# Fitting a Helical Minibinder to a Helix and a Strand Edge

A site where a helix lies beside a strand poses a mixed chemical problem. Nonpolar side chains call for a partner of complementary shape, while backbone groups and charged residues give up water at a cost unless they find new polar partners. The target here, a ribosomal L7Ae/L30e/S12e/Gadd45 family protein from Eubacteriales, presented such a surface to a 94-residue minibinder.

Target sequence: MDNRLLSLLGIARRAGKLCLGSDAVQETALKGGCPLILFASDLSPRTARTVLAAAAKGNVETATLRENMDEIGCAIGKRTGVIAVNDKGFAKKLLALNAED

Starting binder: NQEEEELSAEARRLLRQIARELEALAREAEIYLRRRGITNKRIYSFVQQFAQLFYRAAKRAAERSPEDAERILKRIDARSFARELEEFIEDILQ

Co-folded model of the target and the binder:
């Protein structure tokens, strides 16, 4: 079936607009920020705390996806729980899709 | 279809209690941050996201072993969330 958020995430990955992984995303948040950081639904609380602290210092918006790391991995070709979205257009669309019922 | 099925009524009640305790701790953290002059709504949202992820971890642990869920959930200690939250607050206040 179709998951529009995961499909768009795959498009953003192929466009070179994603930064993947906790360490790289923390660096991005602290060095100048980015439009959005996304968490997988099954991200560990300890990793979430560390990334959220970096996002707070970098004044970066965050959101938690309904999808888990395995689903994200299938969509973008790499299993990860933390993604920075480096494009405002993709970020706006991903946030809107995540908010849908 | 043979999954696991469902958690017992008592396990579901314990999960709701954990959610309320986490929410109460998150609200206390927000009050503390406001008293320290931090009123940025984005930071309050971070506190709520952290609580949600902690709750989901508890829920996954229970669902992984439904027959042991009540025992697992009774051992979950909101104090570990409080400690992580305190560290988050200290990081922000630096």
């Amino acid at each position: 079936m179709d998951n529009r958020l995961l499909s768009l995430l795959g498009i953003a990955r192929r466009a070179g607009k994603l930064c993947l992984g906790s360490d790289a995303v923390q660096e991005t948040a602290l060095k100048g920020g980015c439009p959005l950081i996304l968490f997988a639904s099954d991200l560990s609380p300890r990793t979430a705390r560390t990334v959220l602290a970096a996002a707070a210092k970098g004044n970066v918006e965050t959101a938690t996806l309904r999808e888990n790391m395995d689903e994200i991995g299938c969509a973008i070709g790499k299993r990860t729980g933390v993604i920075a979205v480096n494009d405002k257009g993709f970020a706006k669309k991903l946030l809107a899709l995540n908010a849908e019922d | 279809n043979q999954e696991e099925e469902e958690l017992s009524a008592e396990a579901r009640r314990l999960l709701r209690q954990i959610a309320r305790e986490l929410e109460a701790l998150a609200r206390e953290a927000e009050i503390y941050l406001r008293r320290r002059g931090i009123t940025n709504k984005r930071i309050y949202s971070f506190v709520q996201q952290f609580a949600q992820l902690f709750y989901r971890a508890a829920k996954r642990a229970a669902e992984r072993s439904p027959e042991d869920a009540e025992r697992i959930l009774k051992r979950i200690d909101a104090r570990s969330f409080a400690r992580e939250l305190e560290e988050f607050i200290e990081d922000i206040l630096q």

All structures were computer models, and all effects on binding were predicted from them rather than measured.

On the target, the site comprised a helix bearing Pro45, Arg49, Leu52 and several alanines, strands bearing Phe39 and Thr62 through Leu65, and adjoining loops. The binder met it with its second and fourth helices. Each round changed binder residues in the incumbent, the best design up to that point.

## 1. Gln49Val

The Gln49Val variant was predicted to bind less tightly than the starting design. Gln49, on the binder's second helix, had hydrogen-bonded to the backbone of target Thr62 and the side chains of Thr62 and Thr64. Valine cannot make those bonds, and the variant had no reliably modelled placement. In this sequence, apparently, nothing made up for the loss, and the change was dropped.

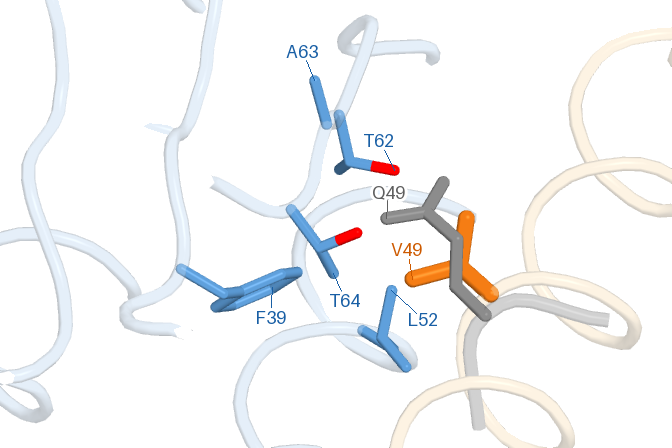
Gln49Val, with the old side chain in gray, the new in orange, and target Phe39, Leu52 and Thr62 through Thr64 in blue. Each close-up shows one of several predicted models, with close polar atoms joined by dashes; the description keeps to bonds found in a majority of the models.

## 2. Leu53Gly

After Leu53Gly, the binder was expected to bind far more loosely. Leu53, a turn further along the helix, had rested against target Phe39 and Thr64, whereas the glycine variant could not be placed with confidence. Glycine removes the nonpolar side chain and tends to destabilize helices, and either effect could have contributed. Leucine stayed.

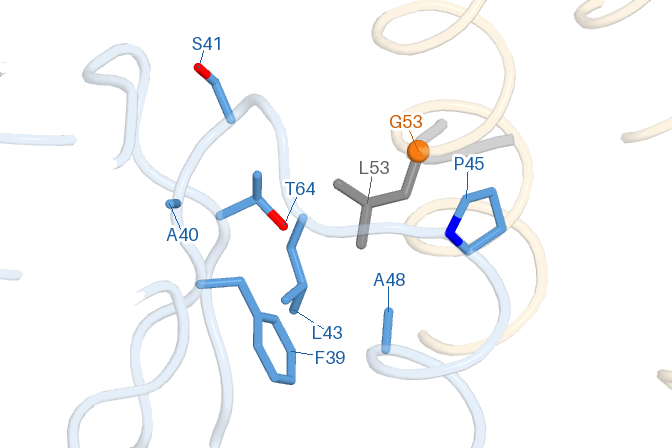
Leu53Gly beside target Phe39, Ser41 and Thr64.

## 3. Phe88Tyr

Predicted engagement of the target by the Phe88Tyr variant waned sharply. Phe88, on the binder's fourth helix, had lain against target Arg49, Leu52 and Ala53. With tyrosine, no dependable arrangement emerged. The added hydroxyl may have lacked room or a polar partner, and phenylalanine was retained.

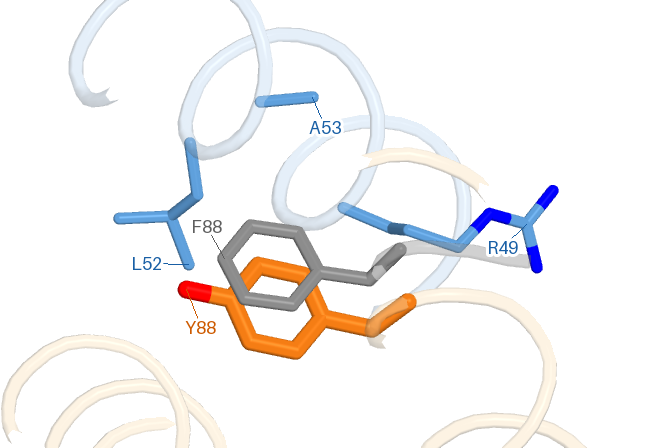
Phe88Tyr facing target Arg49, Leu52 and Ala53.

## 4. Phe46Ile

If tested, Phe46Ile was expected to come out ahead of the incumbent. On the binder's second helix, Phe46 had touched target Leu52, Ala55, Ala56 and Thr62, and isoleucine kept all but Thr62. Elsewhere, binder Arg42 gained contact with target Val60, and binder Asp91 left target Ala53. A smaller, branched side chain may have fitted this alanine-rich surface better, although the contacts alone did not explain the gain. The variant became the incumbent.

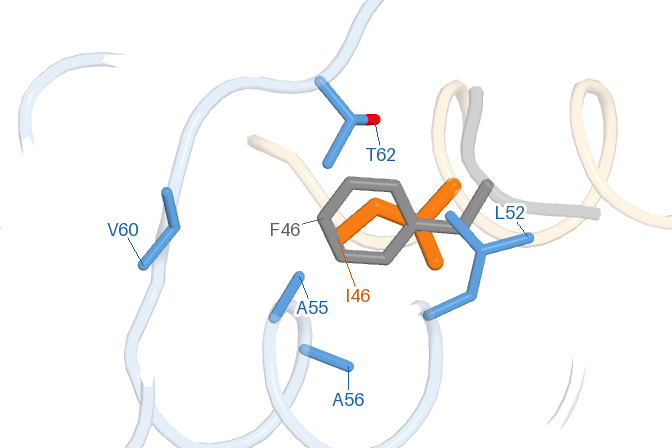
Phe46Ile among target Leu52, Ala55, Ala56 and Thr62.

## 5. Gln49Leu + Phe50Arg

The Gln49Leu + Phe50Arg variant was computed to bind much less tightly than the incumbent. Binder Gln49 had been hydrogen-bonded to target Thr62 and Ala63, while binder Phe50 covered target Pro45, Arg49 and Leu52. The variant's position on the target was uncertain. Setting a positive charge near target Arg49 was a plausible liability, but its effect could not be separated from the leucine's. Neither change was kept.

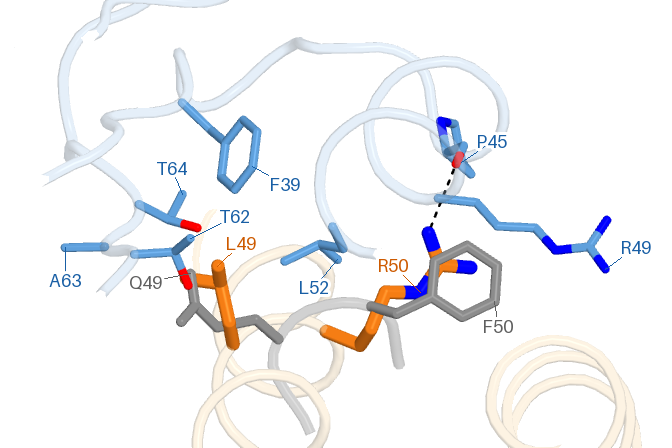
Gln49Leu + Phe50Arg with target Phe39, Pro45, Arg49, Leu52 and Thr62.

## 6. Arg42Lys

After Arg42Lys, modelled binding was looser. Arg42, early in the binder's second helix, had lain along target Asn59, Val60 and Glu61 and donated a hydrogen bond to the Asn59 backbone. Lysine preserved the charge and the packing but missed that bond in this model, which may have accounted for the decline. Arginine remained.

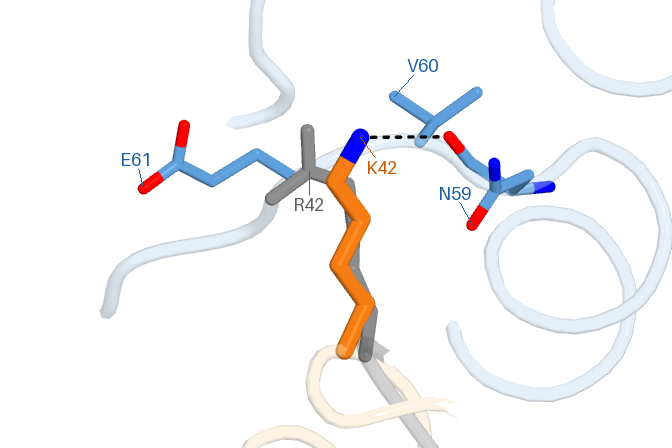
Arg42Lys alongside target Asn59, Val60 and Glu61.

## 7. Phe50Asp + Asp91Tyr

Engagement by the Phe50Asp + Asp91Tyr variant was predicted to fall steeply. Binder Phe50 had covered target Pro45, Arg49 and Leu52. Binder Asp91, on the fourth helix, had formed a salt bridge with target Arg49 and a backbone hydrogen bond with target Lys57. No trustworthy complex was obtained for the variant. Losing a nonpolar cover and an ion pair together was probably too costly, and both changes were discarded.

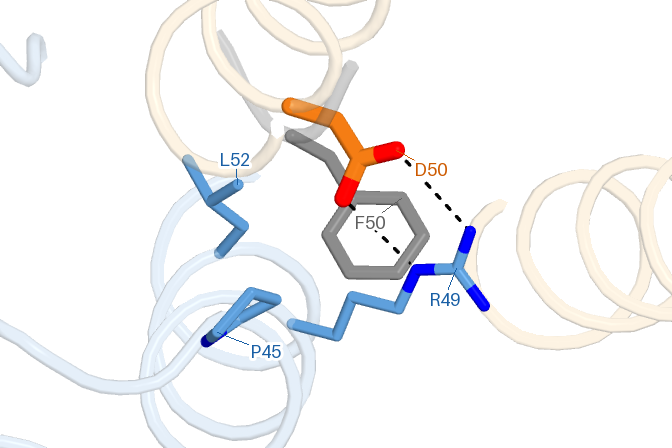
Phe50Asp opposite target Pro45, Arg49 and Leu52.

## 8. Arg42Ser + Ile46Leu

In a binding test, Arg42Ser + Ile46Leu was expected to finish far behind the incumbent. Serine made no lasting contact where arginine had reached target Asn59, Val60 and Glu61. Leucine kept isoleucine's contacts with target Leu52, Ala55 and Ala56 and added Thr62. This pointed to the short serine as the likelier cause, without clearing the leucine. The incumbent stood.

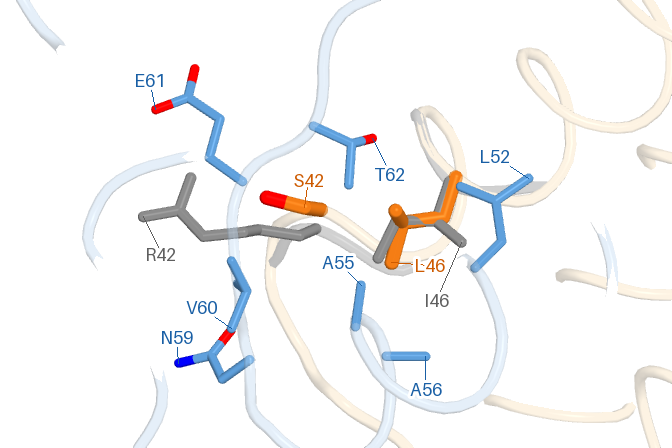
Arg42Ser + Ile46Leu with target Leu52, Ala55, Ala56 and Asn59 through Thr62.

## 9. Gln49Val + Glu63Ala

The Gln49Val + Glu63Ala variant was predicted to bind more tightly than the incumbent. Valine gave up glutamine's hydrogen bonds to target Thr62 and Ala63, but still touched both and extended the packing to Phe39, Leu52 and Thr64. Binder position 63 had no persistent target contact before or after. Binder Ile46 and Arg56 gained contacts with target Thr62 and Ser41, respectively, and binder Gln52 formed a hydrogen bond to target Thr64.

The same valine had lost in round 1, when the binder still carried Phe46 and Glu63. The smaller Ile46 may have let it settle between the target's helix and strands, or the new alanine may have steadied the binder's helix. No variant distinguished these explanations. Both changes were carried forward.

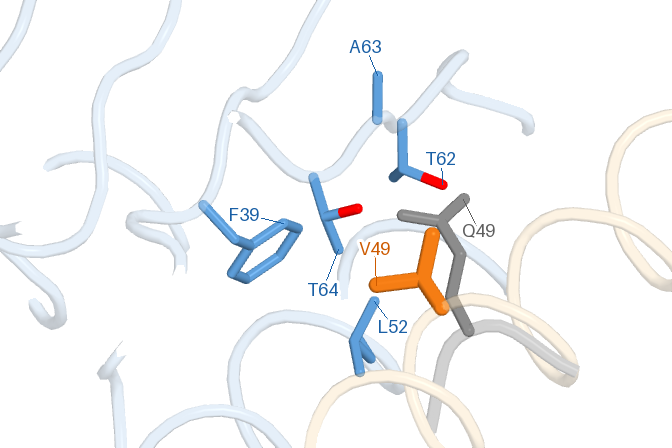
Gln49Val amid target Phe39, Leu52, Thr62, Ala63 and Thr64.

## 10. Arg42Lys + Phe54His

After Arg42Lys + Phe54His, the binder was expected to bind about as before. In this incumbent, Arg42 touched only target Val60 and Glu61, and lysine added contact with Asn59 and a hydrogen bond to its backbone. Histidine, like phenylalanine, leaned on target Pro45, while binder Glu87 ceased to pack against target Arg49. Unlike in round 6, arginine had no hydrogen bond to forfeit, which may explain the tolerance, though the changes could also have offset each other. Neither was adopted.

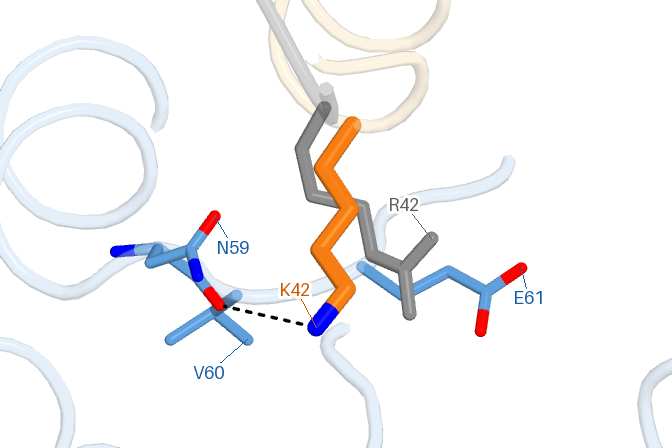
Arg42Lys next to target Asn59, Val60 and Glu61.

## 11. Phe50Leu + Asp91Glu

Computed engagement by the Phe50Leu + Asp91Glu variant weakened greatly. Leucine retained target Arg49 and Leu52 but no longer reached Pro45. Glutamate lost aspartate's salt bridge to target Arg49 and only grazed Lys57. Binder Asn40 also lost its contacts with target Ala56 and Asn59, and binder Arg42 traded contact with target Val60 for a hydrogen bond to Asn59. Reduced coverage of the target helix was a plausible cause, though neither change was isolated. The pair was set aside.

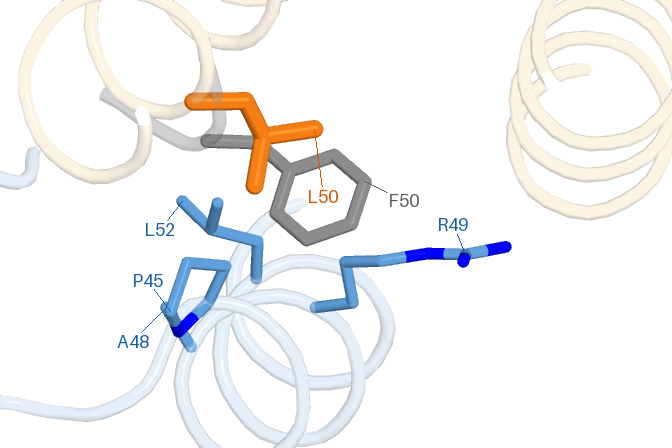
Phe50Leu near target Pro45, Ala48, Arg49 and Leu52.

## 12. Asn40Thr + Val49Gln

If assayed, Asn40Thr + Val49Gln was expected to trail the incumbent. Asn40, in a binder loop, had bonded to the backbone of target Ala56 and touched Asn59, whereas threonine bonded to Asn59. The restored glutamine hydrogen-bonded to target Thr62, Ala63 and Thr64 but lacked valine's contacts with Phe39 and Leu52. Binder Ile46, Gln52 and Leu53 also lost interactions with the target strands. The added hydrogen bonds seemed not to repay the lost packing, although threonine may have shared the blame. Asn40 and Val49 stayed in the binder.

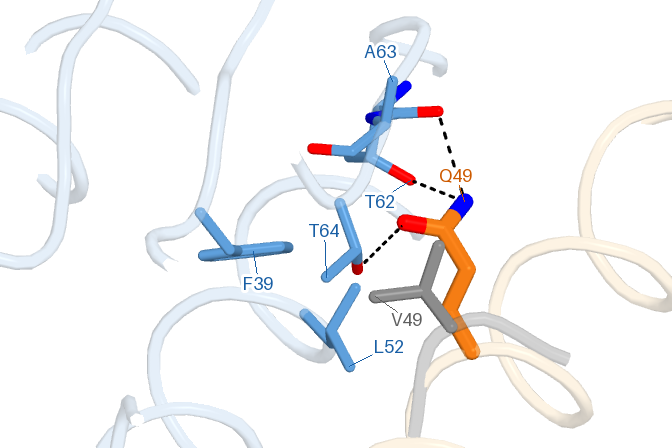
Val49Gln against target Phe39, Leu52 and Thr62 through Thr64.

## 13. Ala57Asp

The Ala57Asp variant was predicted to bind far less tightly than the incumbent. Both side chains touched target Pro45, but with aspartate, binder Ile46 lost target Thr62, and binder Val49 and Leu53 lost target Thr64. A larger, charged group against the proline ring probably shifted the second helix, disturbing contacts several turns away. Alanine was kept.

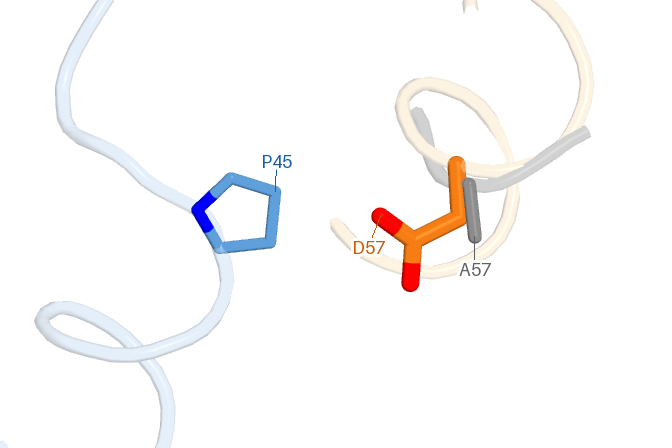
Ala57Asp at target Pro45, with the old binder laid onto the new pose.

## 14. Asn40Ser + Gln52Leu

After Asn40Ser + Gln52Leu, predicted binding was much looser. Binder Asn40 had hydrogen-bonded to the backbone of target Ala56, and binder Gln52 to target Thr64. The variant could not be positioned reliably. Serine has a shorter reach and leucine has no polar side-chain group, so either link may have failed. Both changes were dropped.

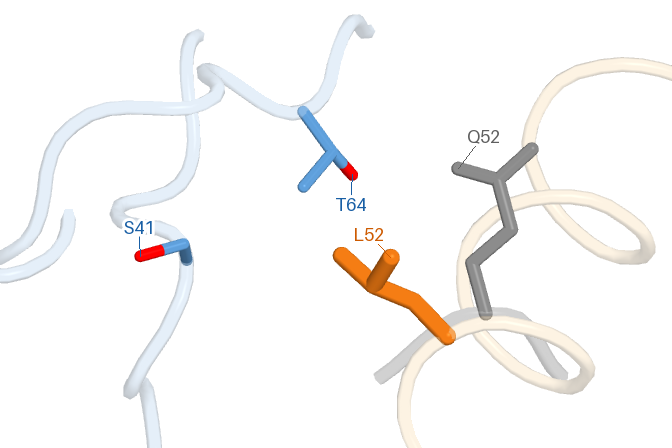
Gln52Leu with target Ser41 and Thr64.

## 15. Gln52Lys + Arg60Trp

Modelled engagement by the Gln52Lys + Arg60Trp variant diminished greatly. Lysine merely brushed target Thr64, to which glutamine had hydrogen-bonded. Arg60, late in the binder's second helix, had bonded to the backbone of target Ser41 and lain against Asp42, while tryptophan found no stable contact. Binder Asn40 and Arg42 also shifted to hydrogen bonds with target Asn59. The lost polar links at positions 52 and 60 offered a reasonable explanation, and the incumbent was unchanged.

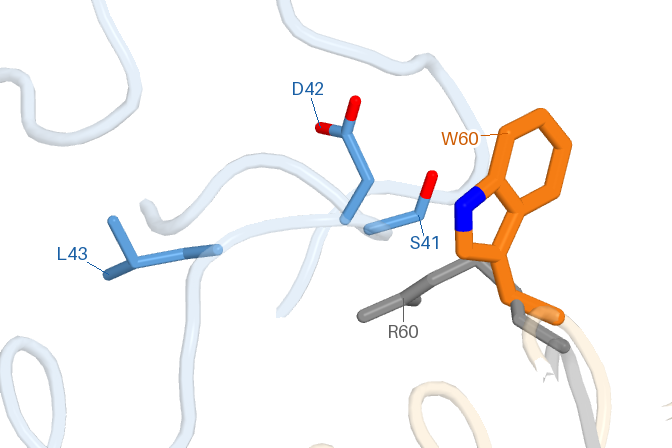
Arg60Trp beside target Ser41, Asp42 and Leu43.

## 16. Phe54Leu + Asp91Glu

If tested, Phe54Leu + Asp91Glu was expected to outperform the incumbent. Leucine preserved phenylalanine's contact with target Pro45. Glutamate lost the backbone bond to target Lys57 but, unlike in round 11, kept the salt bridge to Arg49. Binder Ile43 now touched target Ala56, and binder Ser45 bonded to the backbone of target Thr62. Binder Asn40 moved its hydrogen bond from target Ala56 to Asn59, and binder Arg56 lost one to target Thr64. The pair may have seated the second helix more favorably, but neither change could be credited alone. Both were kept.

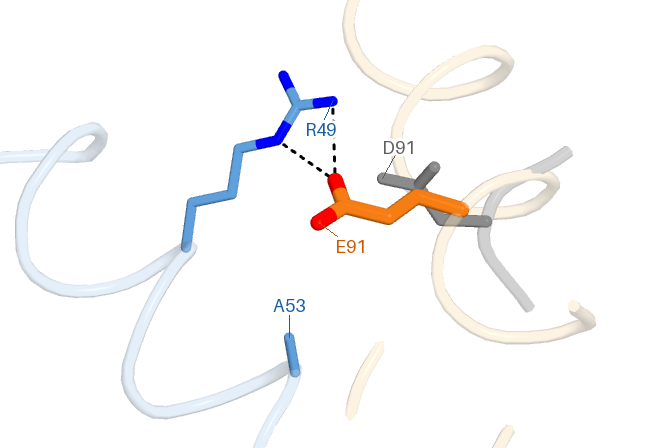
Asp91Glu near target Arg49 and Ala53, with the old binder laid onto the new pose.

## The resulting design

The best design overall came from round 16 and carried Phe46Ile + Gln49Val + Phe54Leu + Glu63Ala + Asp91Glu. It was predicted to bind far better than the starting binder, and its interface was modelled with confidence.

Final binder: NQEEEELSAEARRLLRQIARELEALAREAEIYLRRRGITNKRIYSIVQVFAQLLYRAAKRAAARSPEDAERILKRIDARSFARELEEFIEEILQ

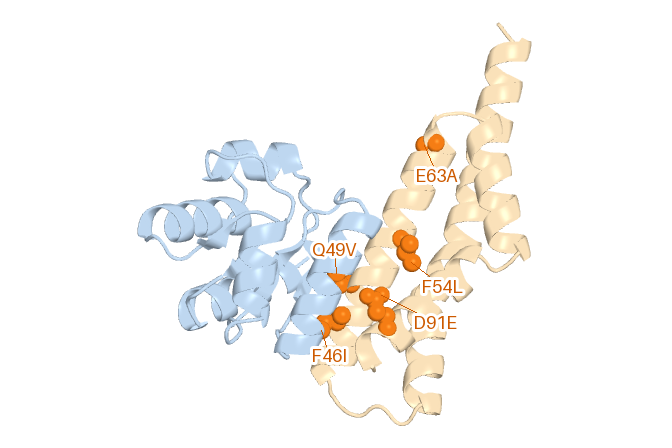
The whole final complex, with the target in pale blue, the binder in pale orange, and side chains that differ from the start as orange spheres.

## What this target wanted from a binder

The predictions favored a nonpolar face on the binder's second helix, with side chains sized to their surroundings. Binder Ile46 met the target's alanine-rich helix, Val49 and Leu53 covered target Phe39 and Thr64, and binder Phe50 spanned target Pro45 to Leu52. Binder Leu54 and the small Ala57 rested on the same proline, with Phe88 contributing from the fourth helix. Valine at position 49 was favored only in the company of binder Ile46 and Ala63, so its value depended on the rest of the sequence.

Around this core, the favored designs used long polar side chains: binder Arg42 at the target's Asn59 loop, Gln52 at target Thr64, Arg60 at target Ser41 and Asp42, and a carboxylate at position 91 paired with target Arg49.

The predictions disfavored glycine at binder position 53, aspartate at 57 and tyrosine at 88. Every variant that replaced binder Phe50, Gln52 or Arg60, or shortened Arg42 to serine, also fared much worse, although each carried a second change. The pattern they supported was a closely fitted, uncharged core, with charged groups at the rim where they could reach a partner.